Side chains at an antibody interface with a cupin protein

The surface covered by this antibody Fv combines exposed aromatic and aliphatic side chains, glycine-containing loops, an accessible strand backbone and a short charged helix. It belongs to a cupin type-2 domain-containing protein from Actinomycetota.

Target sequence: MTDSGPWTVRNLREIDDAAAGHGFGEIQEARFASKELEATRTGLSLQRIKPDRSSAFAHRHREAEEIYVVLSGSGHAHLDGETIELRPLDALRVAPAVVRSFAAGPDGLELLALGAAHPGDAELIPPAG

Starting design: VH: EVKLLESGPGLVAPSESLSITCTISGFKVTHYGVSWIRQPPGKGLEWLGVIWTNGETVFNSLFKSRLSITRDNSKSQVFLEMDSLQTDDTAMYYCAKDDEYLPAAYWGQGTSVTVSS VL: EIVMTQSPKFMSTSIGDRVNITCKATQNANIQVTWYQQKPGQSPQALIFLATYRATGVPARFTGSGSGTDFTLTINNVKSEDLADYFCLQSNSRERTFGSGTKLEIK

Predicted structure:
């Protein structure tokens, strides 16, 4: 698709879970909204860590700064060895090189992840112990 | 259901060009990348290149000067072109669905290309 | 370019055995290693992604381990249907590279 109109509307919960059908789908969900919105400059995803689970992997970026916004639930972020408690509507800015992962409380942890679009920018790293 | 189907010429003379079409259903080429891989008879797999969702291409550096990957999003087709074929380019050629979590997760059945005079 | 040195090239084993196939990367590949099985006459199929996570429908006797430069595919309790070629792929760099492959045969 080379051109969409000047806007696109999608419900994020109706976007397919990219983690489904992979072994880590039992741990987390990932919905890559930028694809469905046909966005070319903005990265957006809806992420969910299932109740009492931790991220299947940690990651960092080569270029992109990311911002995470907690939509629901509770848990914490692990950021280069530091632990930060998260609550709904907390916004978390993470510099590219920081290794980040998340752990969910009993109700799970649902996040938006936003950043400049850079295909292939992520480095996927063993999860924090 | 994800499906990829390669269609190519079968037989190509040396020094000629190869063109293979990958016809796709079950996903959009603007949502997932498409990789090309080949396998010479009795040998291992060689990654050739990929076209990503934004149209960016990345090629195996050994083949880069001879390769082109393009697509037609409206027809759900991806095209591999390779120039200056030699007999050692004889192989089964595959296209595959790709993303950063599961590279080459779904493969086509492949198309056999023989380079012979 | 990250070179994946895969070993062994050939392995002959018995039903019920445990088999280890290794890939060693010349540079850090983090966890971005995928294992494929190719049965005779078929296209490759993914077994393990992100070094350790089984693809849907893959039996639990297949496990992946490792990170960084050393990666292992383990087949526990080998069955006759495991007769195949096995390949690793690193995708940590933009240019991807396969290991050379391992042919597994059943005695």
């Amino acid at each position: 698709m080379t051109d969409s109109g000047p806007w696109t509307v999608r419900n994020l919960r109706e976007i397919d879970d990219a983690a489904a059908g992979h072994g880590f789908g039992e741990i987390q969900e990932a919905r890559f909204a930028s694809k469905e919105l046909e966005a070319t400059r903005t990265g957006l995803s809806l992420q969910r860590i299932k109740p009492d689970r931790s991220s299947a992997f940690a990651h960092r970026h080569r270029e992109a700064e990311e911002i995470y916004v907690v939509l629901s639930g509770s848990g914490h972020a692990h950021l280069d060895g530091e632990t930060i408690e998260l609550r709904p509507l907390d916004a978390l800015r993470v510099a590219p090189a920081v290794v980040r992962s998340f752990a969910a409380g009993p109700d799970g942890l649902e996040l938006l992840a936003l950043g400049a679009a850079h295909p292939g920018d992520a480095e996927l790293i063993p999860p924090a112990g | 259901e994800v499906k990829l189907l390669e269609s190519g010429p079968g037989l190509v003379a040396p020094s000629e060009s190869l063109s293979i079409t990958c016809t796709i259903s079950g996903f959009k080429v603007t949502h997932y990348g498409v990789s090309w891989i080949r396998q010479p008879p009795g040998k291992g797999l060689e990654w050739l290149g990929v076209i990503w969702t934004n149209g960016e291409t990345v090629f195996n550096s050994l083949f880069k000067s001879r390769l082109s990957i393009t697509r037609d999003n409206s027809k759900s087709q991806v095209f591999l072109e390779m120039d200056s074929l030699q007999t050692d380019d004889t192989a089964m050629y595959y296209c595959a669905k790709d993303d950063e979590y599961l590279p080459a997760a779904y493969w086509g059945q492949g198309t056999s290309v023989t380079v012979s005079s | 370019e990250i070179v994946m040195t895969q070993s062994p090239k050939f392995m002959s084993t018995s039903i019920g055995d445990r088999v280890n196939i290794t890939c060693k990367a010349t540079q850090n590949a983090n966890i971005q290693v995928t294992w494929y099985q190719q049965k005779p006459g078929q296209s490759p199929q993914a077994l393990i992604f992100l070094a350790t996570y089984r693809a849907t429908g893959v039996p639990a006797r297949f496990t992946g381990s490792g990170s960084g430069t050393d990666f292992t595919l383990t087949i526990n309790n080998v069955k006759s249907e495991d007769l195949a070629d096995y390949f690793c792929l690193q995708s940590n760099s933009r240019e991807r590279t396969f290991g050379s492959g391992t042919k597994l045969e059943i005695k």

Nothing here is measured: all structures and binding outcomes are computed. Binder residues carry VH or VL and are numbered sequentially along each chain, not by an antibody scheme; other residues are the target's. Each step is compared with the working design, the best so far.

1. Q: Does VL I31K do anything to binding at all?
A: Yes, it greatly weakens predicted binding. In CDR-L1, VL I31 rests against target F57, L124, I125 and P126 and makes a backbone-to-backbone hydrogen bond with L124. With lysine, no reliable complex emerges, probably because a charge suits this greasy patch poorly. Isoleucine stays.

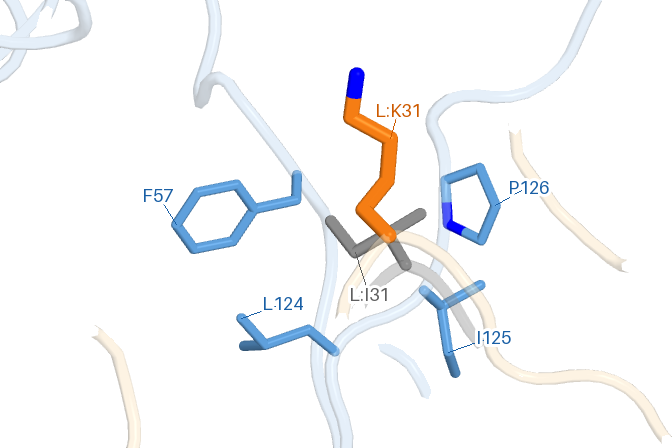
VL I31K beside F57, L124, I125 and P126, with the old side chain gray, the new one orange and target residues blue. The close-ups each come from a single predicted structure, whose polar contacts are dashed; the text goes by what most predictions agree on, which may be fewer bonds.

2. Q: Should VL N92S go into the affinity-maturation round?
A: Yes; it is predicted to boost binding. This CDR-L3 position hydrogen-bonds to target R62 through its backbone with either side chain, so the contacts do not explain the gain. Serine joins the working design.

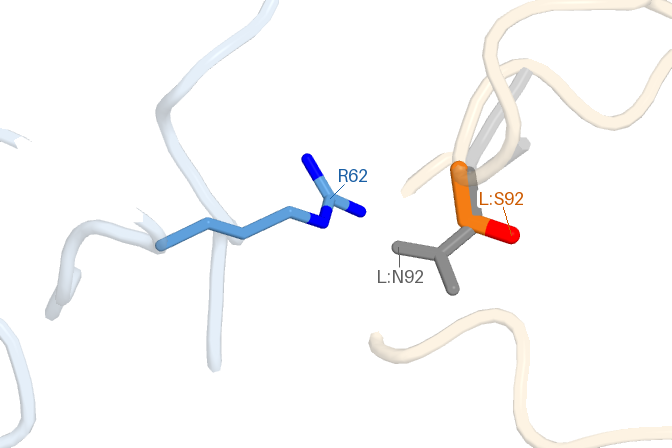
VL N92S beside target R62.

3. Q: If VH T53Y were the only difference from the working design, would binding remain the same?
A: Yes, about the same in the model. Threonine in this CDR-H2 position has no lasting contact, whereas tyrosine reaches target K35 and P119. The added contact brings no clear benefit, and the working design is unchanged.

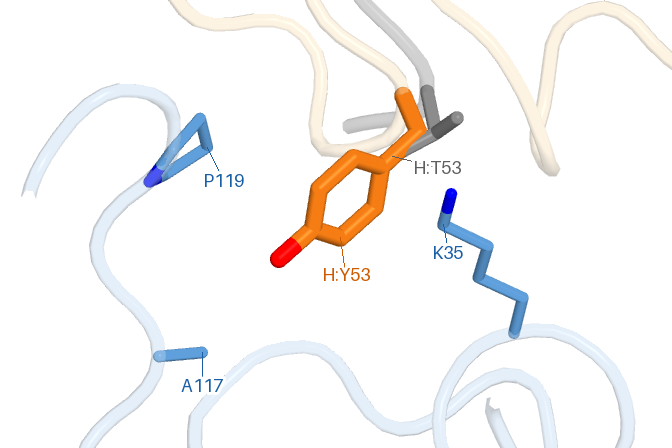
VH T53Y near target K35, A117 and P119.

4. Q: Does VH E56D/Y101I with VL I31R make this a weaker binder?
A: Yes, far weaker by prediction, and the set is dropped. VH E56 in CDR-H2 has no steady partner, but VH Y101 in CDR-H3 lies against target F32, F57 and L124. The variant cannot be placed with confidence. Arginine at VL 31 may repeat lysine's problem, though its share cannot be separated.

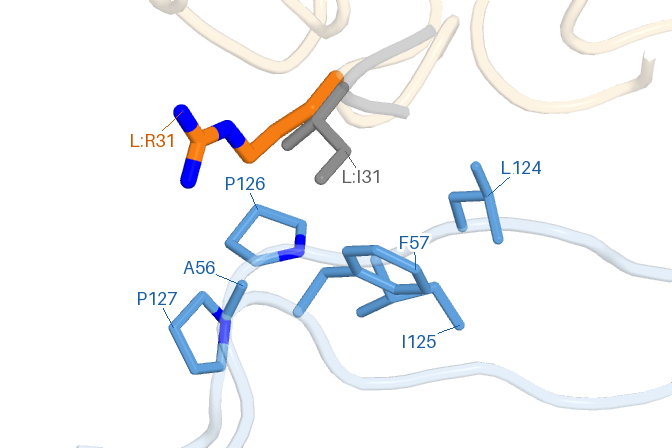
VL I31R near target F57, L124, I125 and P126.

5. Q: How does VH H31E/E56I with VL T56P rate: helps, hurts or neutral?
A: It hurts predicted binding badly and is discarded. VH H31 in CDR-H1 touches and hydrogen-bonds to target K35, VL T56 in CDR-L2 bonds to the G21 backbone, and VH E56 has no regular contact. Glutamate near a lysine might look attractive, but target E36 is also close. Without a dependable structure, the cause stays open.

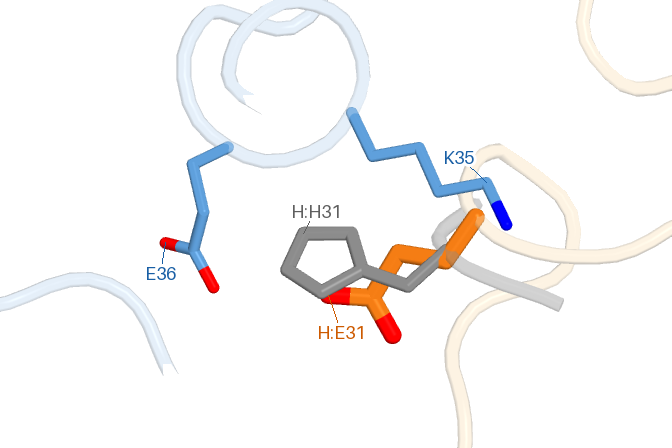
VH H31E beside target K35 and E36.

6. Q: What is the net effect of VH L102P with VL Q32L/Y53F?
A: A large predicted loss, so none is kept. VH L102 in CDR-H3 contacts target H22 and F24, while VL Q32 in CDR-L1 and VL Y53 in CDR-L2 hydrogen-bond to the backbones of L124 and A56, respectively. The variant finds no convincing fit. Its side chains cannot make those bonds, and proline may distort CDR-H3.

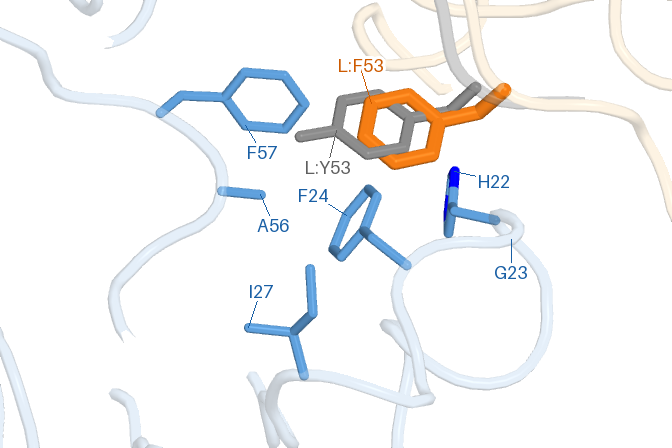
VL Y53F near target G23, F24 and A56.

7. Q: Does VL I31L/L50R/Y53R do anything to binding at all?
A: Not really; it is computed to be neutral and is not adopted. VL L31 keeps the hold on target L124 through P126 but loses F57. In CDR-L2, VL R50 trades F24 and F57 for L124 and a bond to the H22 backbone, while VL R53 only grazes the target. VL T56 loses its bond to G21, but new CDR-H3 contacts with G120 and H22 may compensate.

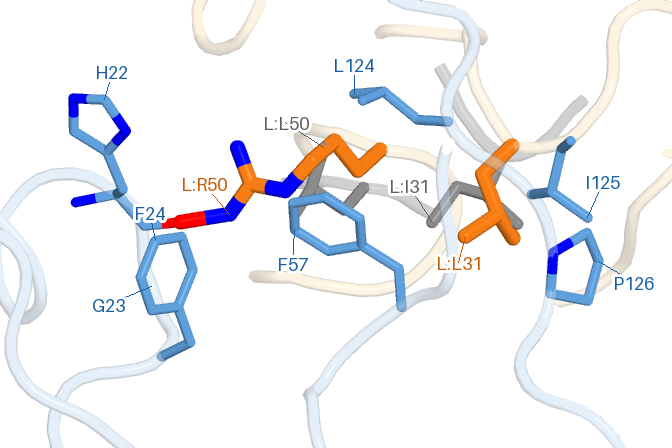
VL I31L/L50R among target H22, F24, F57 and L124.

8. Q: Should VL I31F go into the affinity-maturation round?
A: No; it severely undermines modelled binding. Isoleucine's contacts with target F57 and L124 through P126 give way to an uncertain placement. Hydrophobicity alone appears insufficient: the site seems to accept a branched aliphatic side chain but not a bulky ring.

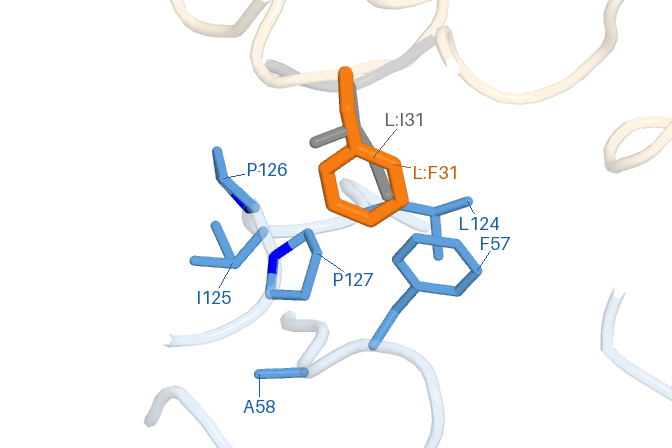
VL I31F beside target F57, L124, I125 and P126.

9. Q: If VH T53Y/Y101F with VL N30G were the only change, would binding remain the same?
A: No, predicted binding rises greatly, and all three enter the working design. The binder shifts. Lacking the hydroxyl, VH F101 leaves target L124 and nestles among A18, F24, F32 and F57, plausibly a good home for a nonpolar ring. VH Y53 meets P119, VH W52 meets G120, and VH N54 bonds to the T40 backbone. In CDR-L1, VL G30 only brushes I125, where asparagine made firmer contact. VL Y53 releases A56, and VH L102 releases H22. No single substitution can claim the gain.

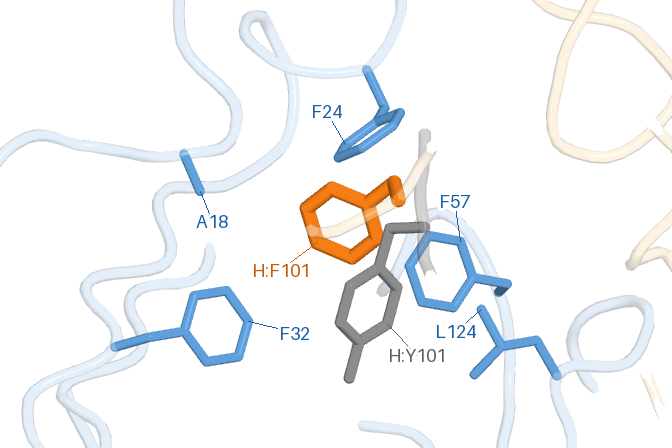
VH Y101F among target A18, F24, F32, F57 and L124.

10. Q: Does VH E100D/F101I with VL Y53D make this a weaker binder?
A: Yes, weaker in the prediction, so it is set aside. In CDR-H3, VH 100 exchanges target A18, F32 and a K35 salt bridge for a bond to the G120 backbone. VH I101 touches only H22 and F57, and VL D53 scarcely reaches F24. Thinner coverage of the aromatic patch may outweigh new hydrogen bonds elsewhere.

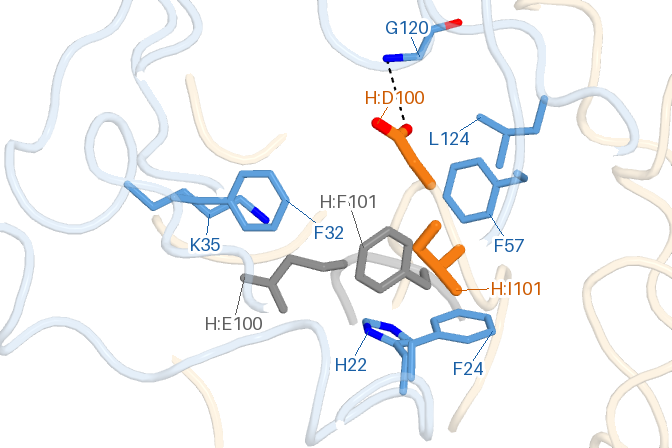
VH E100D/F101I near target H22, F32, K35, F57 and G120.

11. Q: Does VH Y53H help, hurt or leave things neutral?
A: It hurts computed binding, and tyrosine stays. Both rings lie against target P119, but neighboring VH N54 loses its bond to the T40 backbone. The larger ring may help position CDR-H2.

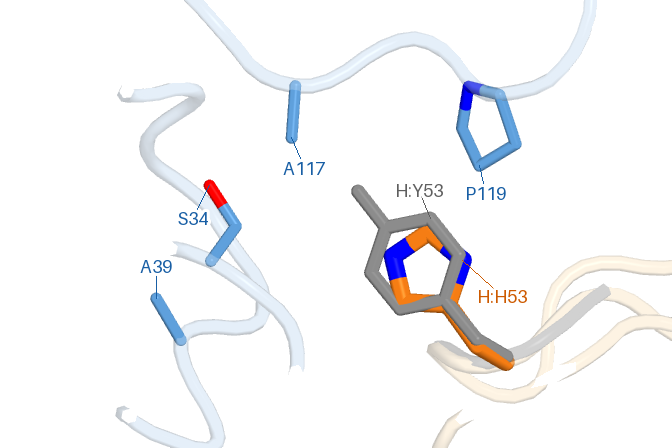
VH Y53H near target S34, A39 and P119.

12. Q: What is the net effect of VH Y32S/W52Y/E100D?
A: A predicted gain, and all three are carried forward. VH S32 in CDR-H1 gives up a hydrogen bond to target K35, and VH Y52 keeps P119 but not G120. VH D100 retains A18, F32 and the K35 salt bridge, unlike in step 10. VH T30 and VH H31 now reach E38, and VH Y53 reaches S34. Together, the smaller side chains may let these loops settle closer.

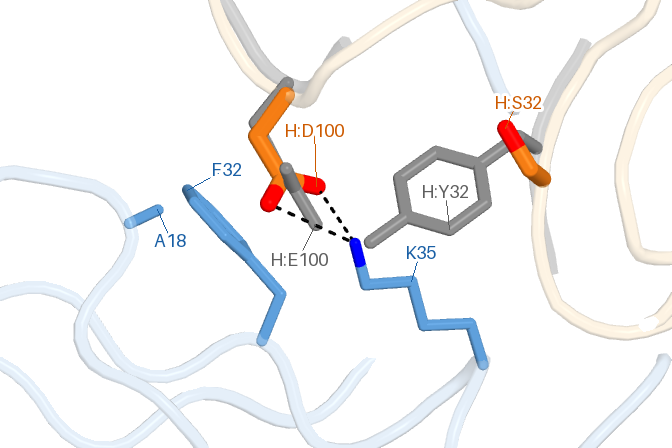
VH Y32S/E100D near target A18, F32 and K35.

13. Q: Does VL Y53P do anything to binding at all?
A: Yes, it weakens modelled binding and is rejected. Proline keeps target F24 but loses G23. VH F101 and framework residue VL F49 also lose F24, and VH Y53 loses a bond to the A39 backbone. Proline's rigidity may disturb the fit beyond its own loop.

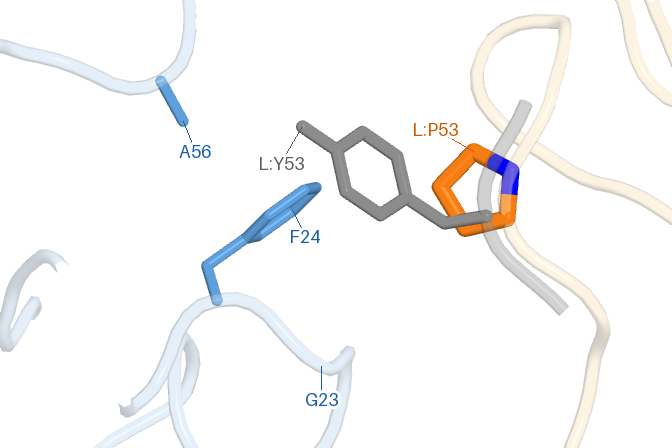
VL Y53P beside target G23, F24 and A56.

14. Q: Should VH T30L with VL A29S/S93T go into the affinity-maturation round?
A: Optional; predicted binding seems unaffected, and the working design stands. In CDR-H1, leucine touches target D3 and E38 without threonine's hydrogen bonds, a loss perhaps offset by a new salt bridge from VH K28 to E38. VL 29 and VL 93 remain at the fringe, skimming L124 and R62, respectively.

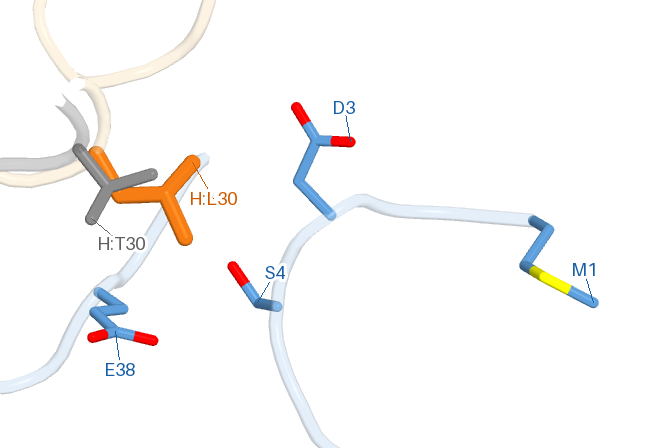
VH T30L near target D3 and E38.

15. Q: If VH F101M with VL L50W/S93Q were the only change, would binding remain the same?
A: No, it is expected to fall sharply, and the set is left out. VH M101 keeps only target F57, abandoning A18, F24 and F32. VL W50 adds L124 to F24 and F57, VL Q93 stays marginal, and CDR-H1 loses its hydrogen bonds to E38. Removing one ring and crowding in another may both contribute.

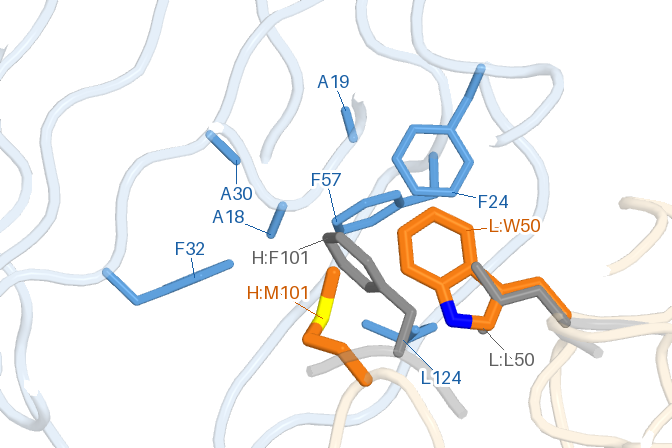
VH F101M and VL L50W among target A18, F24, F32, F57 and L124.

The best design comes from step 12. It carries VH Y32S/W52Y/T53Y/E100D/Y101F and VL N30G/N92S, and is predicted to bind far better than the start, in a confidently modelled complex.

Final design: VH: EVKLLESGPGLVAPSESLSITCTISGFKVTHSGVSWIRQPPGKGLEWLGVIYYNGETVFNSLFKSRLSITRDNSKSQVFLEMDSLQTDDTAMYYCAKDDDFLPAAYWGQGTSVTVSS VL: EIVMTQSPKFMSTSIGDRVNITCKATQNAGIQVTWYQQKPGQSPQALIFLATYRATGVPARFTGSGSGTDFTLTINNVKSEDLADYFCLQSSSRERTFGSGTKLEIK

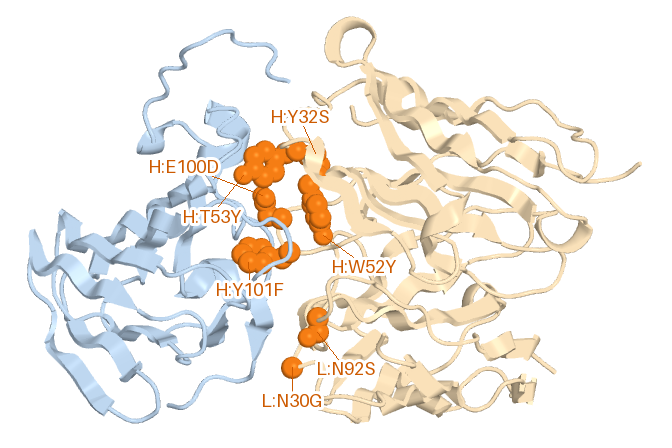
The final complex, with the target pale blue, the binder pale orange and side chains that differ from the start as orange spheres.

What does this target want? The predictions favor a branched aliphatic residue at VL 31 against target L124 through P126, with VL Q32 bonding to the adjacent backbone. They favor phenylalanine at VH 101 among F24, F32 and F57, although that position changes only in combinations, with VL F49, VL L50 and VL Y53 also covering F24.

Around this core, the favored design has an acidic VH 100 paired with target K35, polar VH 30 and VH 31 facing E38, tyrosine at VH 53 over P119, VH N54 bonding to T40, and serine at VL 92. The predictions argue against positive charge or an aromatic ring at VL 31, proline at VL 53 and histidine at VH 53, and, less directly, against removing the ring at VH 101.